The target is ribosomal-protein-alanine N-acetyltransferase from Mucilaginibacter.

Target sequence: MHILNTDRLGLRGLLESDAPQILALRSNAEVNKHLDRAANTTVDEALSFIKKIEAIVGNNEGFYWAITLKDQDDLIGTICYWNLNAANKSAEIGYELHPDYQGQGFMQEAISAVLAFGFNDQHFELITACPKQGNESSVKLLKKTGFSLTGDFTDTETGSTYLDFRMNKADYLKGLS

Starting minibinder: GKRVLSEEEERELYSSLGEIAARSEEAAREYWEALRERFELPELTPERIEEAIEYQRELRREFQ

Computed backbone of the complex, before any changes:
């Protein structure tokens, strides 16, 4: 369990009691707008998701945080590392935030904490992010955070195009100045 | 002899295969063949590439 804190946020592990807020995120049309997943999950689907994440984290195959406002229990979003590759010391960041909390700098604040964790604590050498093409808010956020666009790829089954954003450790360290 | 991988190690390589293959099948074949020089891994078939891509697609749905 890796707990992180920022000026305004707590980042903690998922709990089964998060199922209503997870459902609120994963059923929300605006949240799902640029993701290739089904809307309209049930509470039982949210619980199954939480259990799946607990197993992945328990197997050291990823890191997953609930985002809360400091000193509050309610999950307002999530942020994670997945696609861990030990040979390259790389991981992919993923994140989502309930619309009521967007536009207030919360996700940039969460990403900054998670980048510090990845590069300094986990000794990652490369962190990637793959937003769907057209997800302008995520693209702006990644560029502002210091990620560079390096390519793209298209899923031949869905036709969705994803953008390859990258940040290496040298780039991260330069951005700290 | 080549080393036999744990289940965790194998899952990581399979996930990486899918990530690479989604971008380039040629790169995926090169990646897998280099690994087969060091580890006991099955030969890469078109079916295994598609399975790895589908596995990566499922993960992206959950994590992105």
């Amino acid at each position: 369990m890796h707990i992180l804190n920022t000026d305004r946020l707590g980042l903690r592990g998922l709990l089964e009691s998060d199922a209503p807020q997870i459902l609120a995120l994963r059923s929300n049309a605006e949240v799902n707008k640029h993701l290739d997943r089904a809307a309209n999950t049930t509470v039982d689907e949210a619980l199954s998701f939480i259990k799946k994440i607990e197993a992945i984290v328990g197997n050291n195959e990823g890191f997953y945080w609930a985002i809360t406002l400091k000193d509050q229990d309610d999950l307002i979003g999530t942020i994670c590392y997945w696609n861990l590759n030990a040979a390259n010391k790389s991981a992919e960041i993923g994140y989502e935030l309930h619309p009521d909390y967007q536009g207030q700098g919360f996700m940039q604040e969460a990403i900054s904490a998670v980048l510090a964790f990845g590069f300094n604590d986990q000794h990652f050498e490369l962190i990637t992010a793959c937003p769907k093409q057209g997800n302008e808010s995520s693209v702006k956020l990644l560029k502002k955070t210091g990620f560079s666009l390096t390519g793209d790829f298209t899923d031949t089954e869905t036709g969705s195009t994803y953008l390859d954003f990258r940040m290496n450790k040298a780039d991260y360290l330069k951005g700290l100045s | 002899g080549k080393r036999v991988l744990s289940e965790e190690e194998e899952r990581e390589l399979y996930s990486s295969l899918g990530e690479i293959a989604a971008r380039s099948e040629e790169a995926a074949r090169e990646y897998w063949e280099a690994l087969r020089e060091r580890f006991e891994l099955p030969e890469l078939t078109p079916e295994r590439i598609e399975e790895a891509i589908e596995y990566q697609r499922e993960l992206r749905r959950e994590f992105q």

All structures and effects here are computational predictions, and none has been confirmed by experiment.

What do the binder substitutions A22V, Q56F and E62D do? This mutant scores level with the starting design, which remains the incumbent. Binder F56 trades a hydrogen bond with target N83 for packing against target W82, while V22 only brushes target F153. The shorter D62 keeps a salt bridge to target K52 and meets F49, but loses the bridge to R26. These exchanges may cancel out.

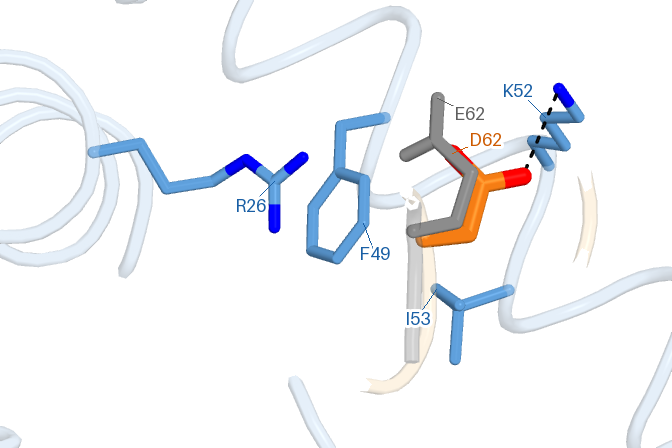
E62D beside target R26, F49, K52 and I53, with the old side chain gray, the new one orange and target residues blue. In every panel, a dashed line is a polar contact in that particular model; the text counts only contacts that most of the models share.

How does the binder fare with E50Q, L59M and E62D? It is predicted to bind more weakly. Binder M59 adds target I56 to its contact with W82, D62 again loses target R26, and position 50 has no lasting contact either way. Elsewhere, E12 stops packing against target N85 and A22 against target F153, which might explain the decline.

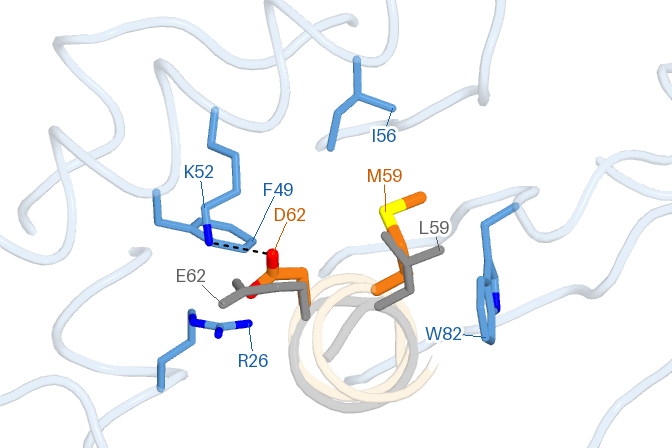
E62D and L59M with target R26, F49, K52, I56 and W82.

What about E12F, R23N and R57D? They are predicted to weaken binding greatly, and the binder cannot be placed reliably. In the incumbent, E12 hydrogen-bonds to the backbone of target A86, R23 pairs with target D164, and R57 with target D155 and E157. Removing both positive charges and facing that acidic patch with aspartate plausibly turns attraction into repulsion.

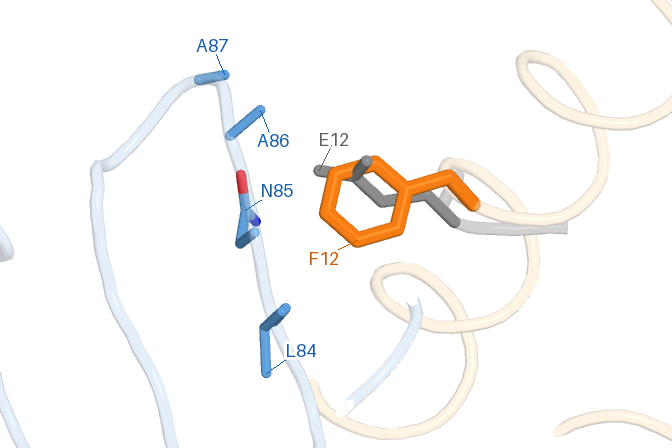
E12F, overlaid on the earlier design's pose, with target L84, N85, A86 and A87.

Where do R11K, L59I and Q64W leave the design? It scores below the incumbent. Binder K11 keeps the salt bridge to target E61, and I59 stays against target W82. The bulky W64 leaves target L35 and C130 for new neighbors, including C80, W82 and Y95. Accommodating it may disturb the rest, since the S15 hydrogen bond to target N83 and the R57 bridge to target E157 disappear.

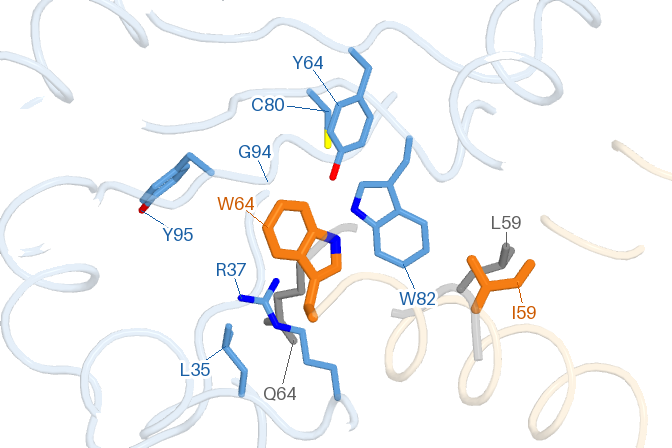
Q64W and L59I with target L35, C80, W82, G94 and Y95.

What follows from R11H, R23F and E54K? The mutant scores far below the incumbent, with no dependable binding geometry. Binder K54 should relieve repulsion from target E157, but the arginines that paired with target E61 and D164 are gone, and that loss may matter more.

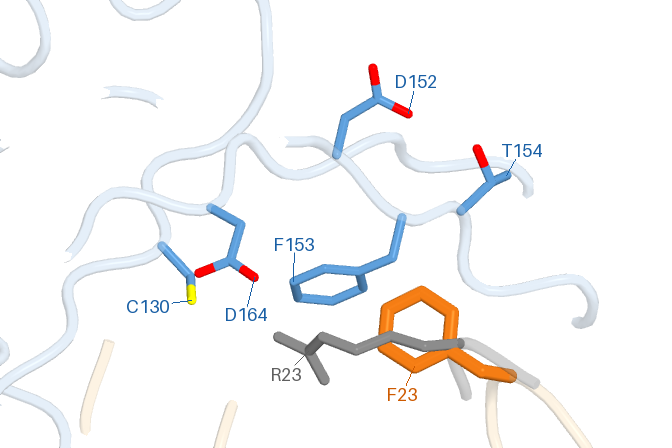
R23F with target C130, F153 and D164.

Do E8A, E40P and R61E change anything? Predicted binding is essentially unchanged. Binder position 8 only grazes the target, and position 40 lies in a loop without steady contact. Position 61 loosens its packing against target R37, though a negative charge near that arginine may compensate.

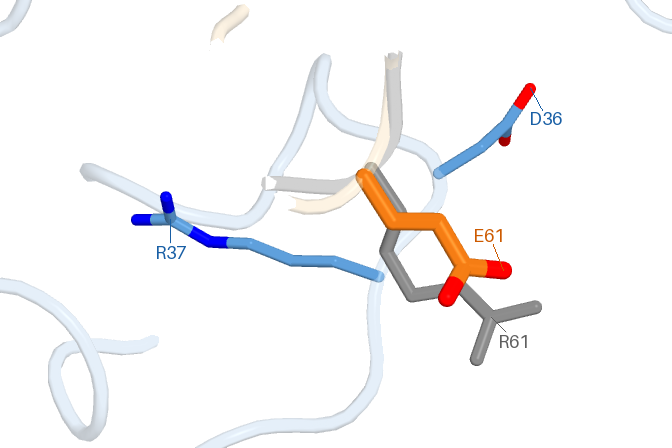
R61E with target D36 and R37.

How do R60W, E62W and F63Y affect the binder? Predicted binding is much weaker, and its placement is uncertain. Binder R60 had paired with target E92, and E62 with target R26 and K52; tryptophans cannot supply those salt bridges. Y63 also brings a hydroxyl to the largely hydrophobic pocket around target I56, Y64 and W82. Lost charges and crowding could both contribute.

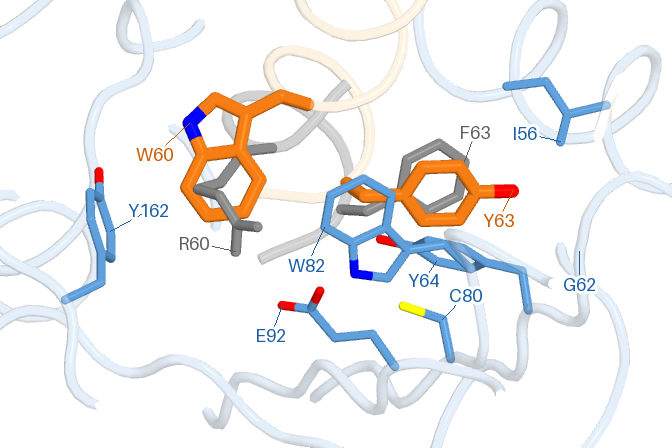
F63Y and R60W with target I56, Y64, C80, W82, E92 and Y162.

What happens with E19N, E62D and F63M? Together they are predicted to strengthen binding, and this mutant becomes the incumbent. Binder N19 removes a negative charge near target E92. This time D62 keeps the bridges to both target R26 and K52 while adding F49. Flexible, nonpolar M63 takes over the phenylalanine's contacts with target I53, Y64, C80 and W82. Charge relief and a better fit are both plausible causes.

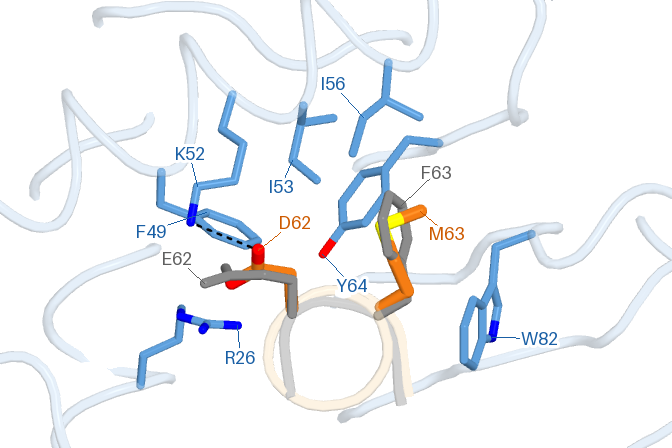
F63M and E62D with target R26, F49, K52, I53, Y64 and W82.

What comes of A22V, L59M and R61E? The mutant scores above the incumbent and replaces it. Binder V22 stays against target F153, and M59 reaches target I56 as well as W82. Binder E61 still packs against target R37, now with a complementary charge, and its backbone hydrogen-bonds to target R26. Each substitution has appeared in a mutant that brought no gain, so context seems to matter.

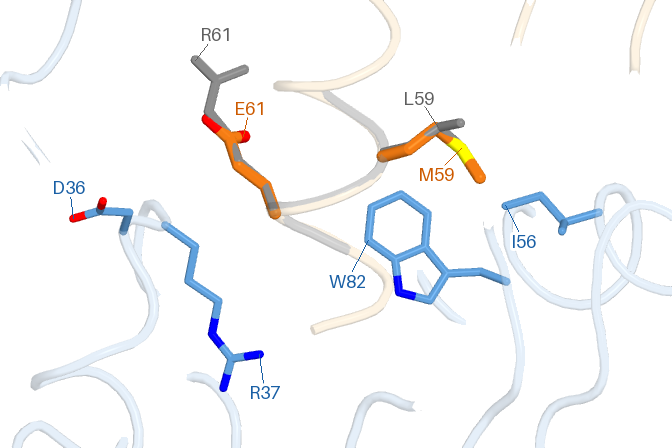
R61E and L59M with target D36, R37, I56 and W82.

How do S16N, N19S and M59L compare? They score about the same, so the incumbent stays. Binder position 16 swaps its hydrogen bond with target N85 for packing, S19 largely lets go of target N83, and L59 keeps target W82 but loses I56. The surrendered contacts appear dispensable here.

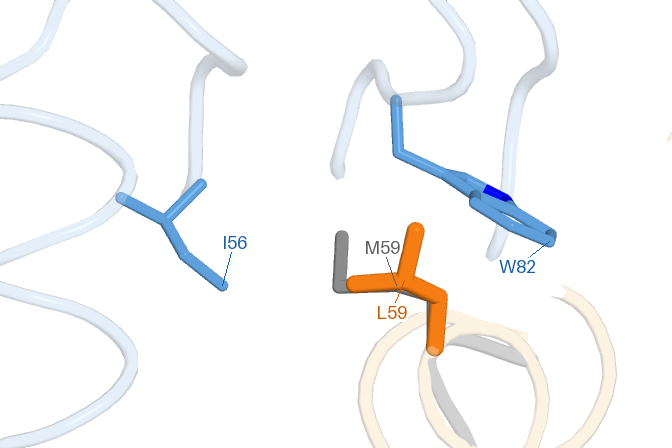
M59L with target I56 and W82.

And M59V, R60L and D62F? This mutant is predicted to bind far more weakly, and no trustworthy complex emerges. Binder L60 and F62 cannot form the salt bridges to target E92, R26 and K52, and valine may be too short to span target I56 and W82. Hydrophobic side chains seem a poor exchange for those charges.

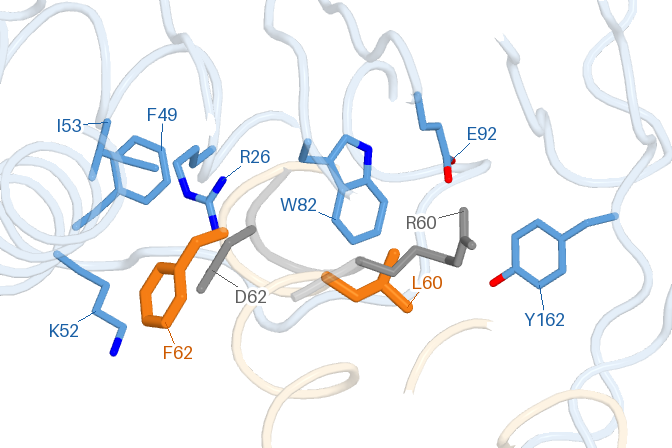
D62F and R60L with target R26, F49, K52, W82, E92 and Y162.

What is the effect of R23K, R57P and R60S? The design scores far below the incumbent, leaving its orientation unresolved. Binder K23 keeps its charge, but P57 cannot pair with target D155 and probably distorts the third helix. S60 lacks the reach and charge that arginine brought to target W82, Y162 and E92.

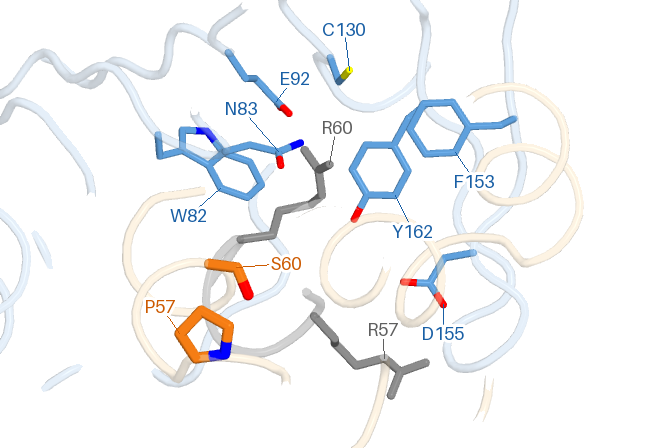
R60S and R57P with target W82, E92, D155 and Y162.

How does the design respond to Y55H, R57A and M63A? Predicted binding weakens sharply. Binder A57 loses the bridge to target D155, and A63 retains only target W82 from methionine's pocket, probably leaving a cavity. Position 55 had little contact to lose, so the alanines are the likelier causes.

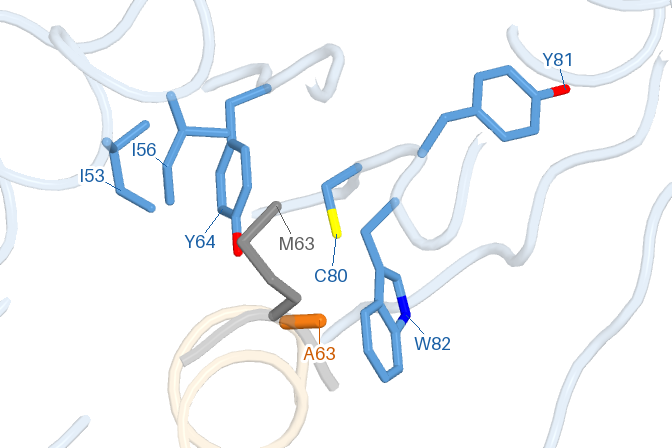
M63A with target I53, I56, Y64, C80 and W82.

What do S15L, S16Q and R48L bring? The mutant is predicted to bind more tightly and becomes the incumbent. Binder L15 gives up a hydrogen bond to target N83 and only skims it and W82. Q16 packs against target N85 in place of a hydrogen bond, and position 48 stays off the interface. Binder Q64 gains a hydrogen bond to the backbone of target D36, but the contacts do not clearly explain the improvement.

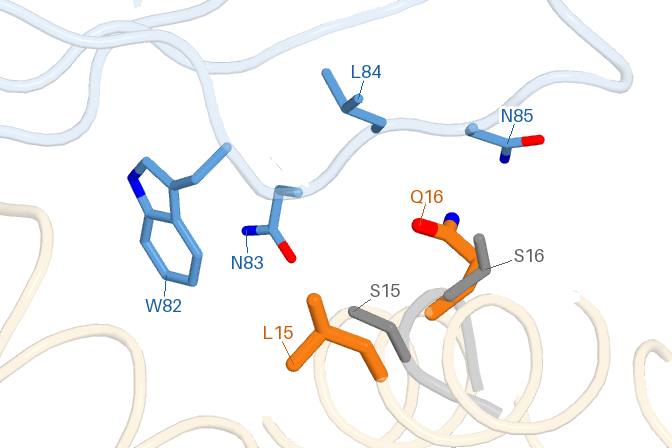
S16Q and S15L with target W82, N83, L84 and N85.

Where do L15F, R57M and Q64R lead? They are predicted to weaken binding substantially. Binder F15 settles against target N83, but uncharged M57 loses the bridge to target D155. R64 gives up its hold on target L35 and D36 for glancing contacts, and R60 loses its bridge to target E92. The broken polar contacts probably outweigh the new packing.

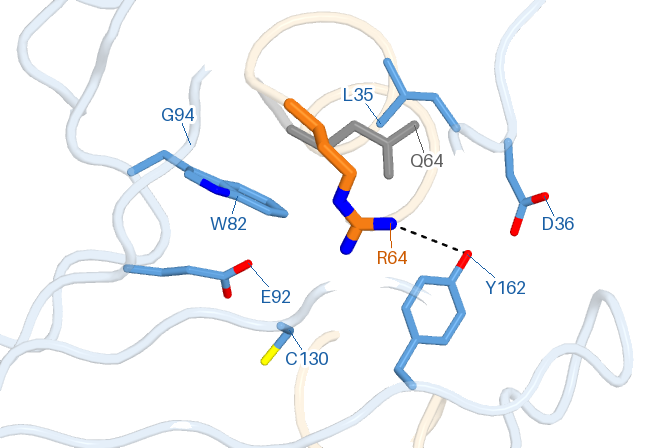
Q64R with target L35, D36, W82, E92 and C130.

How does a mutant with Q56R, R60K and M63Q score? It falls far below the incumbent. Binder R56 leaves target W82 and N83 and takes over target D155 from binder R57, while K60 pairs with target D36 instead of E92. Q63 keeps the pocket contacts, but burying a polar amide there may be costly.

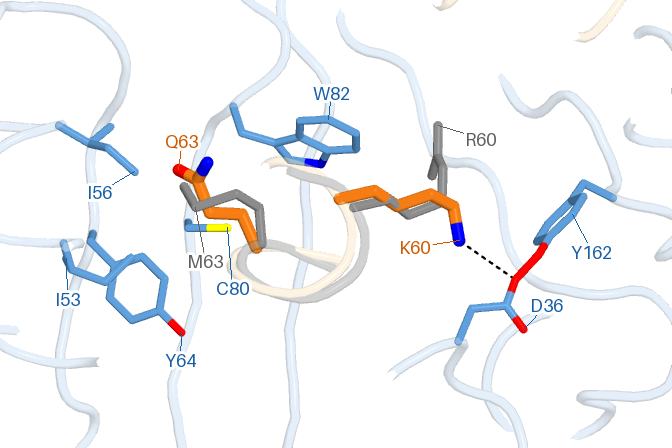
M63Q and R60K with target D36, I53, Y64, C80, W82 and Y162.

What results from V22A, R57K and E61D? The design is predicted to bind much more weakly. Binder A22 loses target F153, and K57 bridges to target E157 rather than D155. D61 keeps the glutamate's contacts, yet R60 loses target Y162 and Q64 its bond to target D36. Shortening side chains may unsettle the interface even when every charge is preserved.

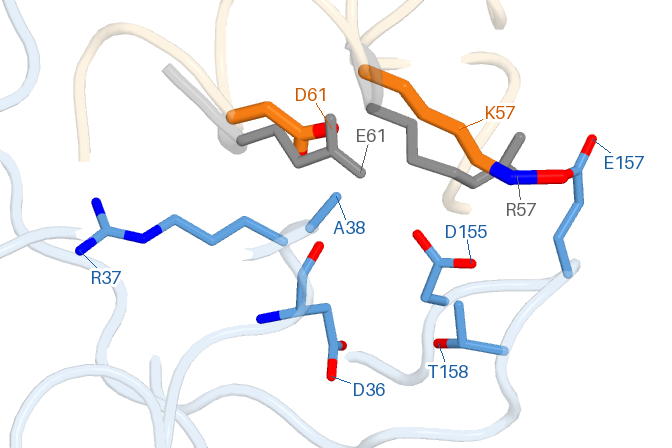
E61D and R57K with target D36, R37, D155 and E157.

The best design carries S15L, S16Q, E19N, A22V, R48L, L59M, R61E, E62D and F63M. It is predicted to bind far more tightly than the start, through a confidently modelled interface.

Final sequence: GKRVLSEEEERELYLQLGNIAVRSEEAAREYWEALRERFELPELTPELIEEAIEYQREMREDMQ

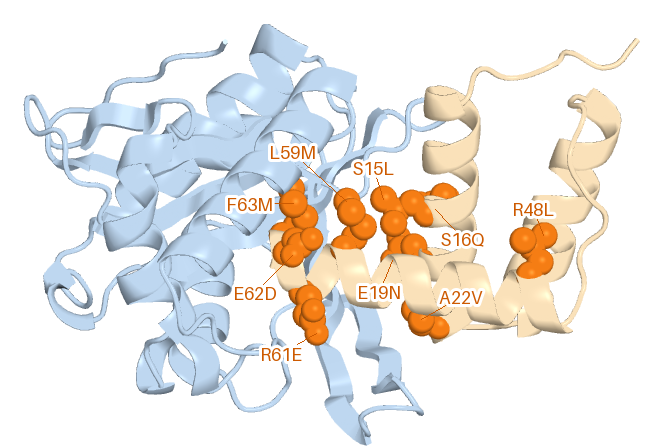
The final complex, with the target pale blue, the binder pale orange and side chains that differ from the start as orange spheres.

The predictions favor an interface carried by the end of the binder's third helix, although no substitution is tested alone. Binder positions 59 and 63 suit nonpolar side chains against target W82 and its neighbors: methionine or leucine at 59, and methionine at 63. Around them, charges should complement the target, with binder R57 facing target D155, R60 facing target E92, and an acid at 62 facing target R26 and K52. Glutamate suits binder position 61 and glutamine suits 64. On the first helix, the favored design pairs R11 with target E61 and R23 with target D164, rests E12 and Q16 against target N85 and V22 against target F153, and leaves position 19 neutral.

The same predictions argue against replacing binder R23, R57 or R60, since every mutant that does so scores far lower, even with lysine. They also disfavor combinations with aromatics at 62, alanine, glutamine or tyrosine at 63, or tryptophan or arginine at 64.